# Mutating a nanobody against a Streptomyces MBL fold metallo-hydrolase

The target is an MBL fold metallo-hydrolase from Streptomyces.

Target sequence: REVEDGDILDFGGGAVVIAVPGHTEGSIALHLPEPAVLFTGDAVANVGRTMLGVFNTDRARAIESLHRLAKLEVETAVFGHGDPIGRGATAALQAAAAATM

Starting nanobody, numbered sequentially along the chain: QVQLVESGGGLVQAGGSLRLSCAASGRNTRLATSAWFRQAPGKEREFVAAVKRRGRTHYADSVKGRFTISRDNAKNTVFLQMNSLKPEDTAVYYCAASRLLLKGYGEDDFDYWGQGTQVTVSS

The two are predicted to dock like this:
Amino acid sequence: REVEDGDILDFGGGAVVIAVPGHTEGSIALHLPEPAVLFTGDAVANVGRTMLGVFNTDRARAIESLHRLAKLEVETAVFGHGDPIGRGATAALQAAAAATM
Amino acid sequence: QVQLVESGGGLVQAGGSLRLSCAASGRNTRLATSAWFRQAPGKEREFVAAVKRRGRTHYADSVKGRFTISRDNAKNTVFLQMNSLKPEDTAVYYCAASRLLLKGYGEDDFDYWGQGTQVTVSS
């Protein structure tokens, strides 16, 4: 069964599925509100700096997705590419979103 | 998937108190961020208070010290205790919620909304 935006998966105290189209149409992120953790998949990369993911099929949608993630409270972020951020990840996501303006 | 139903509104004299409740029902009622908004006649809807699942709270300056937001996770219910009510608090109060842990409390950040409950404070 496919997962949809807003579904809750039974791990990590409840992992909320977030649709983040742009890299692919079906790209998802997972938000674990309890520990304030975000798994961004390829929507966001952290290679030298936090930035919009690359090789997007629809850049405008990818930017919207990044801005959606930047509205979350995140301590720890784990990316499809690049090193994780252990603390204060919201600020890095917000900086990445601002860079797309 | 989630329905929010407010209750506890009514008419009260200035200086009085009311307690609003917001019950969540439906599938997967694990809500990480809950909030109250209000809309007075002729005004835009404004943020009142928010509570996160672990209990951290935030308040609009206009209600700090008078209103207390709280939650009962076992009952999937969020409360707004309103003390020292003023005529300026007259509004329709809306419950709002998100499954996500939100950094800010804009109207557009919340996915689920109740129908609202009227609070009228007479002088």

Every structure and outcome here is a computer prediction, and none has been measured in an experiment.

## Trial 1: Arg54Asp/Arg99Gly

If Arg54Asp/Arg99Gly is applied to the starting binder, predicted binding stays about flat. In CDR2, Asp54 gives up a salt bridge with target Glu34. In CDR3, Gly99 loses the arginine's hydrogen bond to the target Gly6 backbone and its packing against Ile8 and Val16. These contacts seem dispensable here. The starting design remains the template, the best design so far, on which the next trial builds.

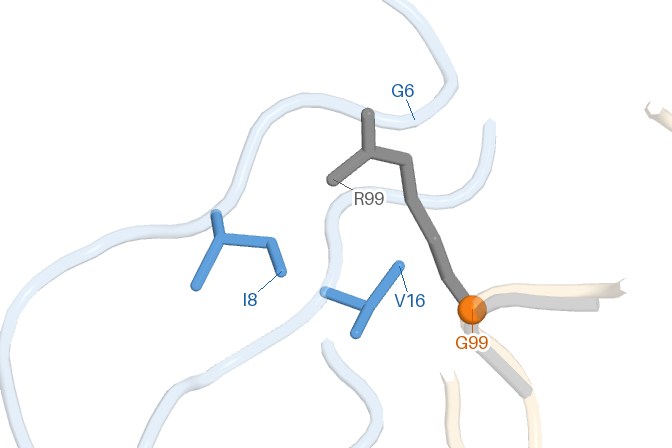
Arg99Gly beside target Gly6, Ile8 and Val16, with the old side chain gray, the new one orange and target residues blue. Only one of the repeated predictions is pictured each time, with dashes for its possible hydrogen bonds; only those that persist from model to model count as bonds in the text.

## Trial 2: Arg30Ser/Leu100Ala

When Arg30Ser/Leu100Ala is introduced into the template, predicted binding is greatly weakened. Ser30 in CDR1 loses a salt bridge to target Glu34 and a hydrogen bond to the Gly13 backbone. Leu100 in CDR3 nestles among target Val16, Ile18, His31 and Leu72, whereas alanine only grazes His31 and Leu72. Emptying this largely hydrophobic pocket is a plausible cause, though either mutation could contribute.

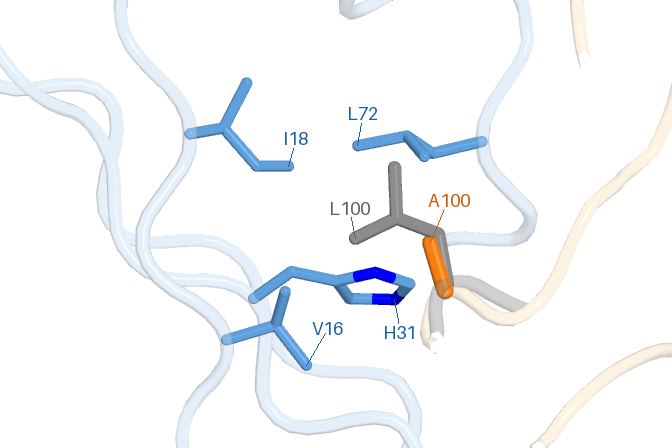
Leu100Ala with target Val16, Ile18, His31 and Leu72.

## Trial 3: Asn28Leu/Leu100Phe

Per the model, Asn28Leu/Leu100Phe probably lowers affinity sharply. In the template, CDR1's Asn28 rests against target Ile8, but the mutant cannot be placed reliably, so its contacts are unknown. Phenylalanine may be too bulky for the pocket that holds Leu100, although its effect cannot be separated from that of Leu28.

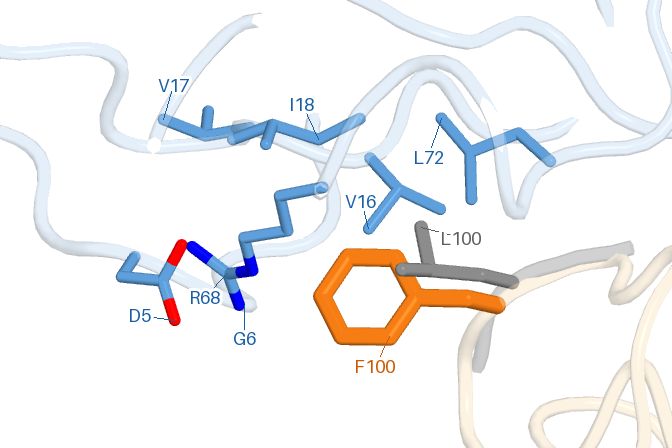
Leu100Phe with nearby target residues, including Val16, Ile18, Arg68 and Leu72.

## Trial 4: Arg99Met/Leu101Ile/Gly104Arg

If Arg99Met/Leu101Ile/Gly104Arg is applied to CDR3, binding is expected to fall steeply. The template's Leu101 lies against target Pro33, Ala36 and Glu73, with a backbone-to-backbone hydrogen bond to Glu73. Met99 removes a charge beside target Ile8 and Val16, while Arg104 adds one where glycine brushes target Lys71. No dependable complex emerges to show which change matters.

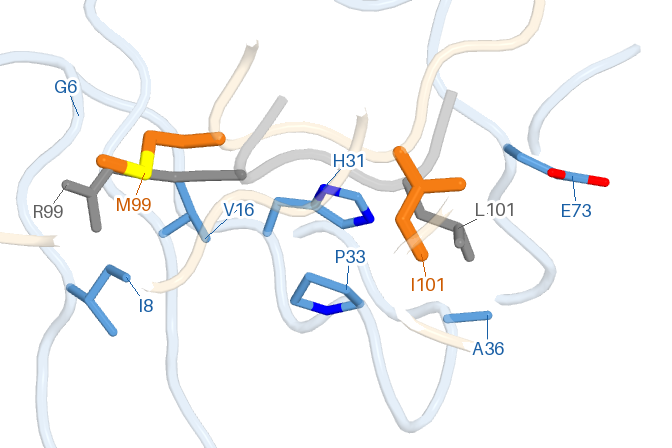
Leu101Ile and Arg99Met with target Gly6, Ile8, Val16, His31, Pro33, Ala36 and Glu73.

## Trial 5: Leu101Ile

When Leu101Ile alone is introduced, modelled binding is severely weakened, again without a trustworthy placement. This mutation is therefore sufficient to account for the previous result. Isoleucine matches leucine in size and hydrophobicity, which suggests that the site by target Pro33, Ala36 and Glu73 is sensitive to exactly how that bulk is arranged.

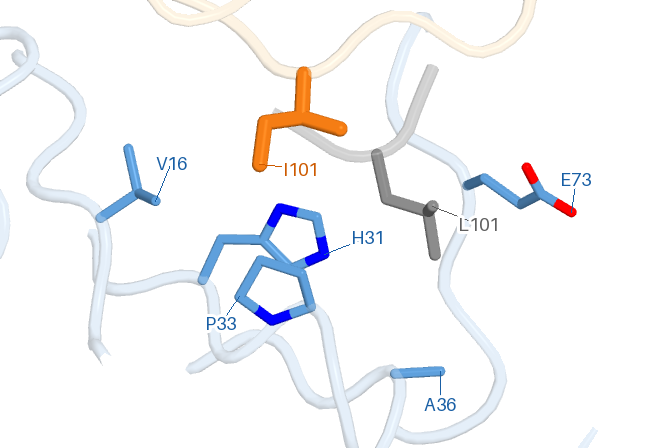
Leu101Ile with target Val16, His31, Pro33, Ala36 and Glu73.

## Trial 6: Arg53Lys

Per the model, Arg53Lys probably makes little difference to affinity. This CDR2 position keeps its positive charge and moves from skimming target Glu34 to resting against it. Meanwhile, binder Arg30 trades its hydrogen bond to Gly13 for packing with target Ile8 and a salt bridge with Asp10. The rearrangement brings no clear benefit, and the template stays.

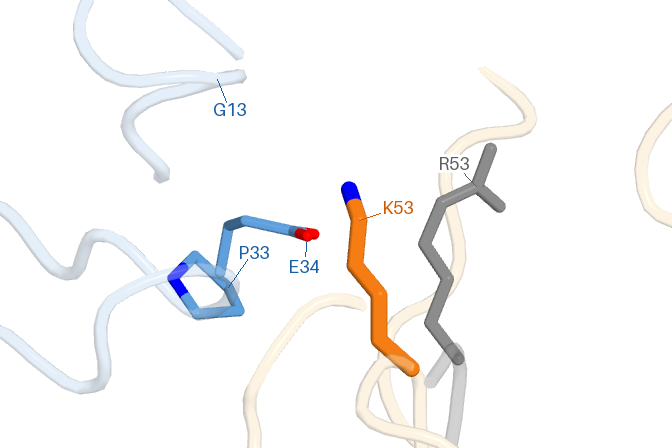
Arg53Lys with target Gly13, Pro33 and Glu34.

## Trial 7: Asn28Asp

If Asn28Asp is applied to the binder, predicted binding goes up, and this mutant becomes the template. Aspartate touches target Ile8 just as asparagine does. Binder Arg53 now leans on target Glu34, and Arg30 leaves Gly13 for Ile8 and Asp10. The new negative charge might help position Arg30, but similar shifts bring no gain in trial 6, so the contacts do not fully explain the improvement.

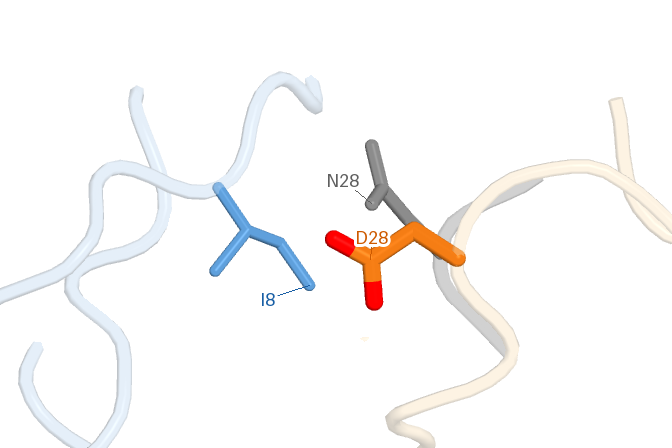
Asn28Asp beside target Ile8.

## Trial 8: Arg53Glu/Asp109Gln

When Arg53Glu/Asp109Gln is introduced into the template, predicted binding is left essentially unchanged. Glu53 replaces a salt bridge to target Glu34 with a close approach of like charges. In CDR3, Gln109 loses the aspartate's salt bridge to target Lys71. Both changes look unfavorable, so these charge pairs may contribute little, as is common when water competes for them. Neither mutation is kept.

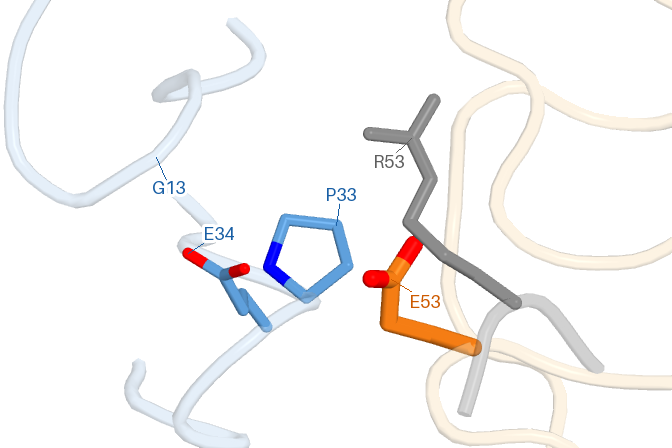
Arg53Glu with target Gly13, Pro33 and Glu34.

## Trial 9: Arg30Val/Leu100Gln

Per the model, Arg30Val/Leu100Gln probably lowers affinity greatly, and the complex becomes too uncertain to read. Valine cannot reproduce Arg30's salt bridge with target Asp10, and glutamine brings a polar amide to a position facing target Val16, Ile18 and Leu72. Every replacement of Leu100 so far accompanies a large predicted loss, though always alongside a CDR1 mutation.

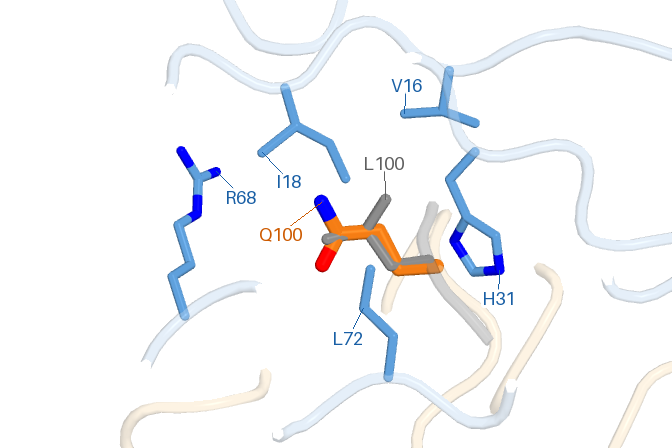
Leu100Gln with target Val16, Ile18, His31, Arg68 and Leu72.

## Trial 10: Leu101Tyr

If Leu101Tyr is applied, binding is predicted to drop a long way. Tyrosine keeps the backbone hydrogen bond to target Glu73 and still touches Pro33 and Glu73, but loses Ala36. Binder Arg53 also loses its packing with Glu34, and added contacts from Arg99 to target Gly6 and Lys103 to Glu73 do not compensate. The large ring presumably fits this site poorly.

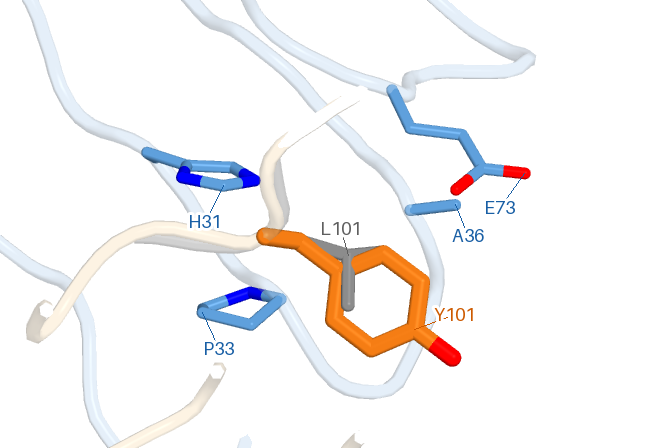
Leu101Tyr with target His31, Pro33, Ala36 and Glu73.

## Trial 11: Arg99Pro/Lys103Ile

When Arg99Pro/Lys103Ile is introduced, modelled binding stays about the same, so the template stands. Pro99 retains contact with target Val16 but not Ile8. Ile103 preserves the lysine's backbone hydrogen bond with target Lys71 and its contact with Thr90, and adds packing against Lys71 and Glu73. Binder Leu101 slips off Ala36, and Arg53 off Glu34. Gains and losses may cancel, and position 103 does not appear to need a charge.

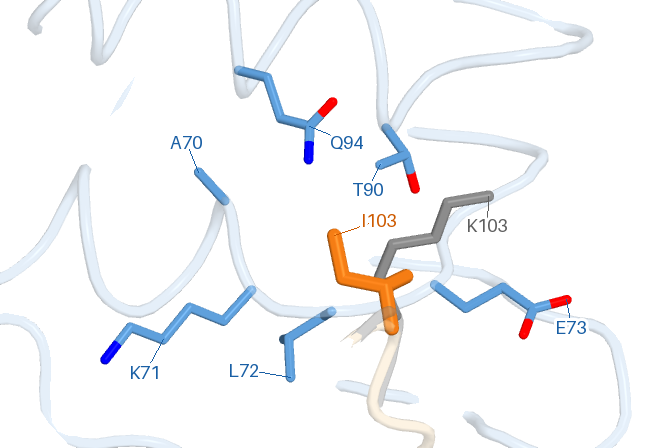
Lys103Ile with surrounding target residues, including Lys71, Glu73 and Thr90.

## Trial 12: Arg56Ser/Leu101Thr/Gly104Asn

Per the model, Arg56Ser/Leu101Thr/Gly104Asn probably boosts affinity, and all three mutations enter the template. Ser56 in CDR2 gives up a salt bridge with target Glu73, while Asn104, like glycine, only brushes Lys71. Thr101 keeps the backbone bond to Glu73 and exchanges leucine's packing for hydrogen bonds to target His31, through both backbone and side chain. Binder Lys52 also settles against Glu73, and Arg54 bonds to the target Pro35 backbone.

Threonine branches near the backbone as isoleucine does, so branching alone is unlikely to explain trial 5. Its smaller size and hydroxyl may suit the site, but no variant isolates its share of the gain.

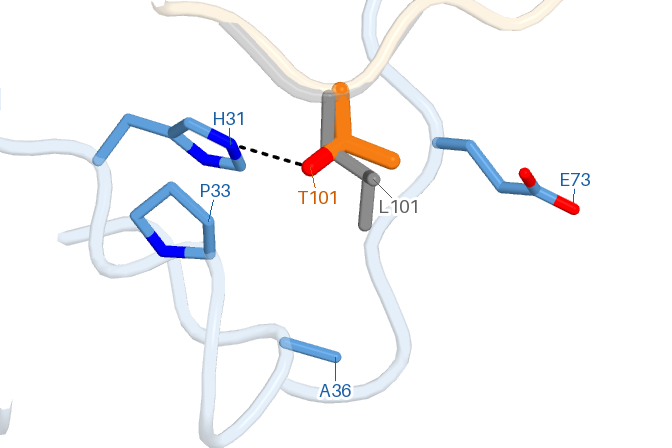
Leu101Thr with target His31, Pro33, Ala36 and Glu73.

## Trial 13: Arg54Asn/Lys103Ser

If Arg54Asn/Lys103Ser is applied to the template, predicted binding goes down. Asn54 loses the arginine's hold on the target Pro35 backbone and Ala36. Ser103 keeps the backbone pairing with target Lys71 and adds a hydrogen bond to that backbone, but no longer reaches Thr90. Either shortening could be responsible, though earlier designs tolerate losing Arg54 or that Thr90 contact, as trial 1 shows.

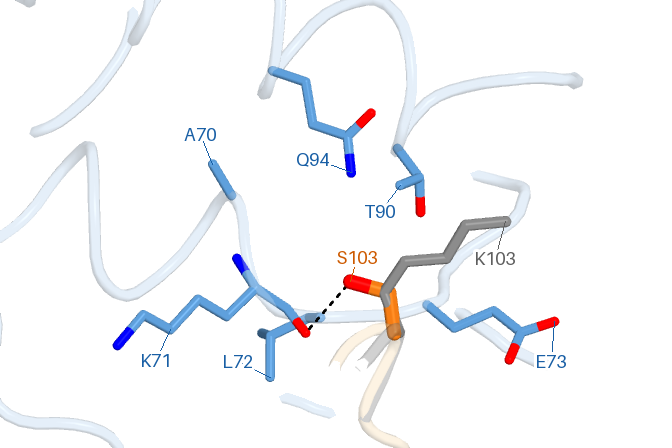
Lys103Ser with surrounding target residues, including Lys71, Glu73 and Thr90.

## Trial 14: Arg99Gly/Leu102Phe

When Arg99Gly/Leu102Phe is introduced, predicted binding is much weakened. Gly99 gives up packing with target Ile8 and Val16, while Phe102 presses against Lys71 and Leu72, where leucine only skims Lys71 and Glu73. Binder Thr101 loses its backbone bond to His31, though it gains a bond to the Glu73 backbone. Since Gly99 is tolerated in trial 1, the ring may be displacing CDR3, or this template may depend more on Arg99.

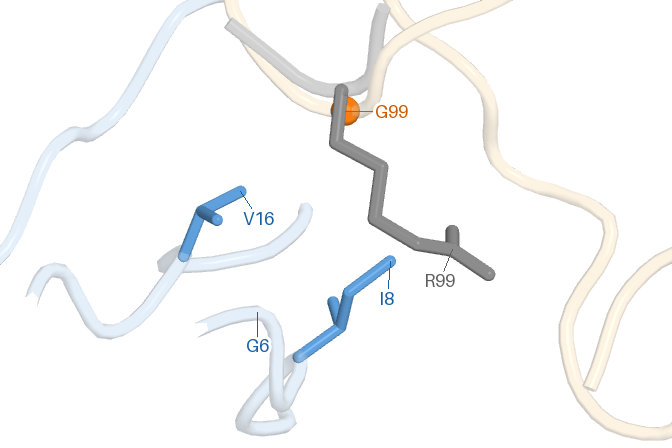
Arg99Gly with target Gly6, Ile8 and Val16.

## Trial 15: Ser98Asp/Gly106Pro

Per the model, Ser98Asp/Gly106Pro probably raises affinity, and the pair joins the template. Neither CDR3 position makes lasting contact with the target before or after, and binder Arg54 even loses its bond to the Pro35 backbone. The contacts therefore do not explain the gain. Proline restricts backbone motion and might help hold the loop in shape, but Asp98 could matter just as much.

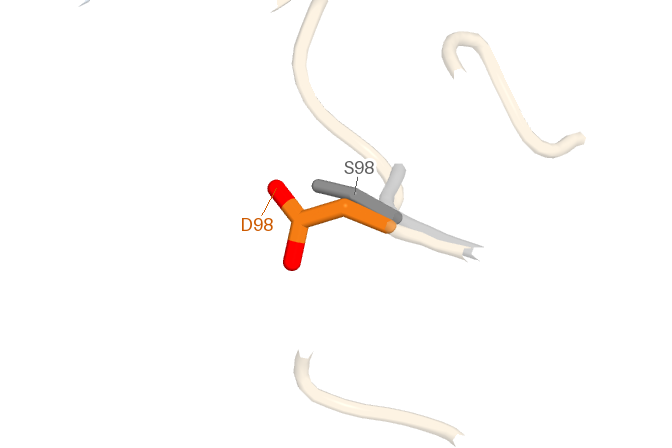
Ser98Asp, with no target residue close enough to be drawn.

## Trial 16: Asp28Asn/Ser56Arg/Arg99Pro

If Asp28Asn/Ser56Arg/Arg99Pro is applied, binding is expected to fall markedly. Asn28 still touches target Ile8, and Arg56 restores the salt bridge with Glu73, but Pro99 leaves Ile8 and only grazes Val16 and Pro33. Reversing the favorable mutation of trial 7 plausibly contributes. Pro99 is tolerated in trial 11, so any cost it carries likely depends on its surroundings.

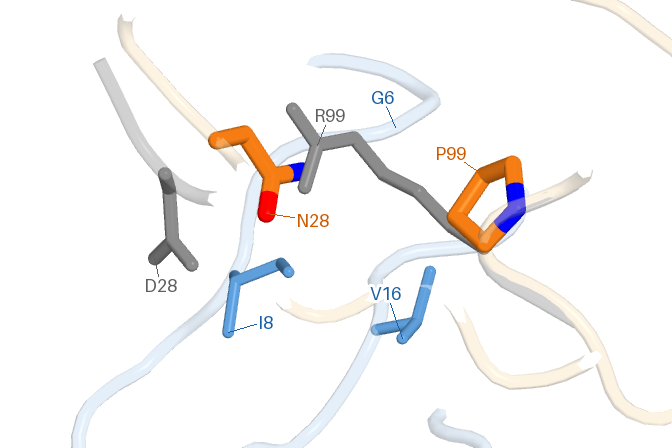
Arg99Pro and Asp28Asn with target Gly6, Ile8 and Val16.

## Trial 17: Lys52Tyr

When Lys52Tyr is introduced into CDR2, modelled binding is greatly weakened. Tyrosine still lies against target Glu73 but cannot form the lysine's salt bridge, and binder Arg54 shifts from target Ala36 to Glu34. With Arg56 already gone, Lys52 may be the essential charged partner for Glu73, although the ring's bulk could also hurt.

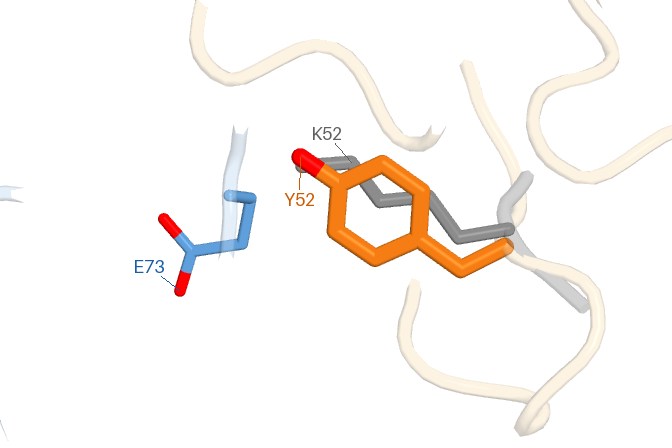
Lys52Tyr beside target Glu73.

## Trial 18: Asp28Pro/Arg99Ser

Per the model, Asp28Pro/Arg99Ser probably lowers affinity substantially, and the binder shifts on the target. Pro28 loses target Ile8, while Ser99 leaves Ile8 and Val16 and merely brushes Arg68. Binder Arg30 loses its salt bridge with Asp10, Ala32 its contact with Pro33, and Lys52 its packing with Glu73. Removing both side chains from Ile8 at once may loosen this edge of the interface.

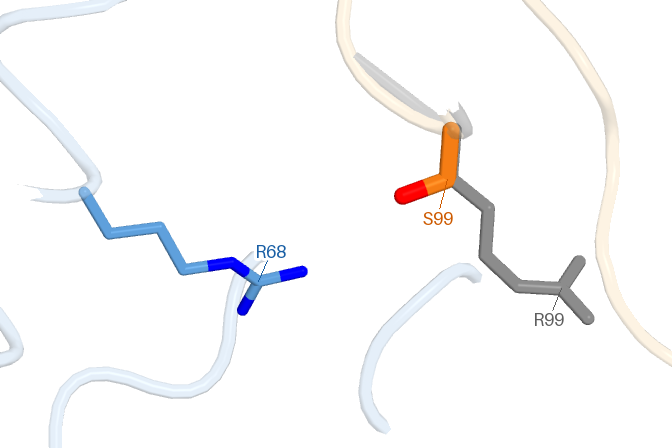
Arg99Ser near target Arg68, with the old binder laid onto the new pose.

## The resulting design

The best design is the template from trial 15, carrying Asn28Asp/Arg56Ser/Ser98Asp/Leu101Thr/Gly104Asn/Gly106Pro. It is predicted to bind far better than the starting nanobody, with a confidently modelled interface.

Final sequence: QVQLVESGGGLVQAGGSLRLSCAASGRDTRLATSAWFRQAPGKEREFVAAVKRRGSTHYADSVKGRFTISRDNAKNTVFLQMNSLKPEDTAVYYCAADRLTLKNYPEDDFDYWGQGTQVTVSS

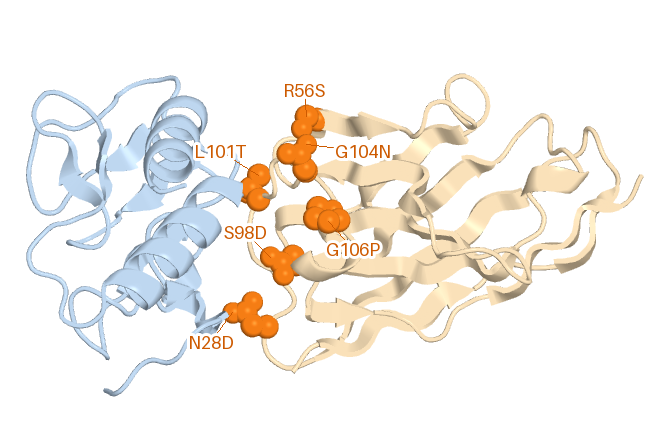
The whole final complex, with the target pale blue, the binder pale orange and the side chains that differ from the start as orange spheres.

## What this target wants from a binder

The predictions favor an interface centered on CDR3. Leucine at binder position 100 fills the pocket of target Val16, Ile18, His31 and Leu72; smaller, aromatic and polar replacements all fare badly, though none is tested alone. At 101, the best design has a small, polar threonine bonding to His31, while isoleucine and tyrosine are each strongly disfavored. The backbones of 101 and 103 pair with target Glu73 and Lys71, and 103 seems to suit a side chain large enough to reach Thr90.

Around this core, the predictions favor Asp28 beside target Ile8, Arg30 facing Asp10, and Lys52 paired with Glu73. Arg54 and Arg99 can be replaced in earlier designs but are safer kept in the later ones, and aromatic rings at 52 and 102 are best avoided. Salt bridges from positions 53, 56 and 109 appear dispensable. Finally, Asp98 and Pro106 together improve predicted binding without steady target contact, so the loop residues outside the interface deserve attention too.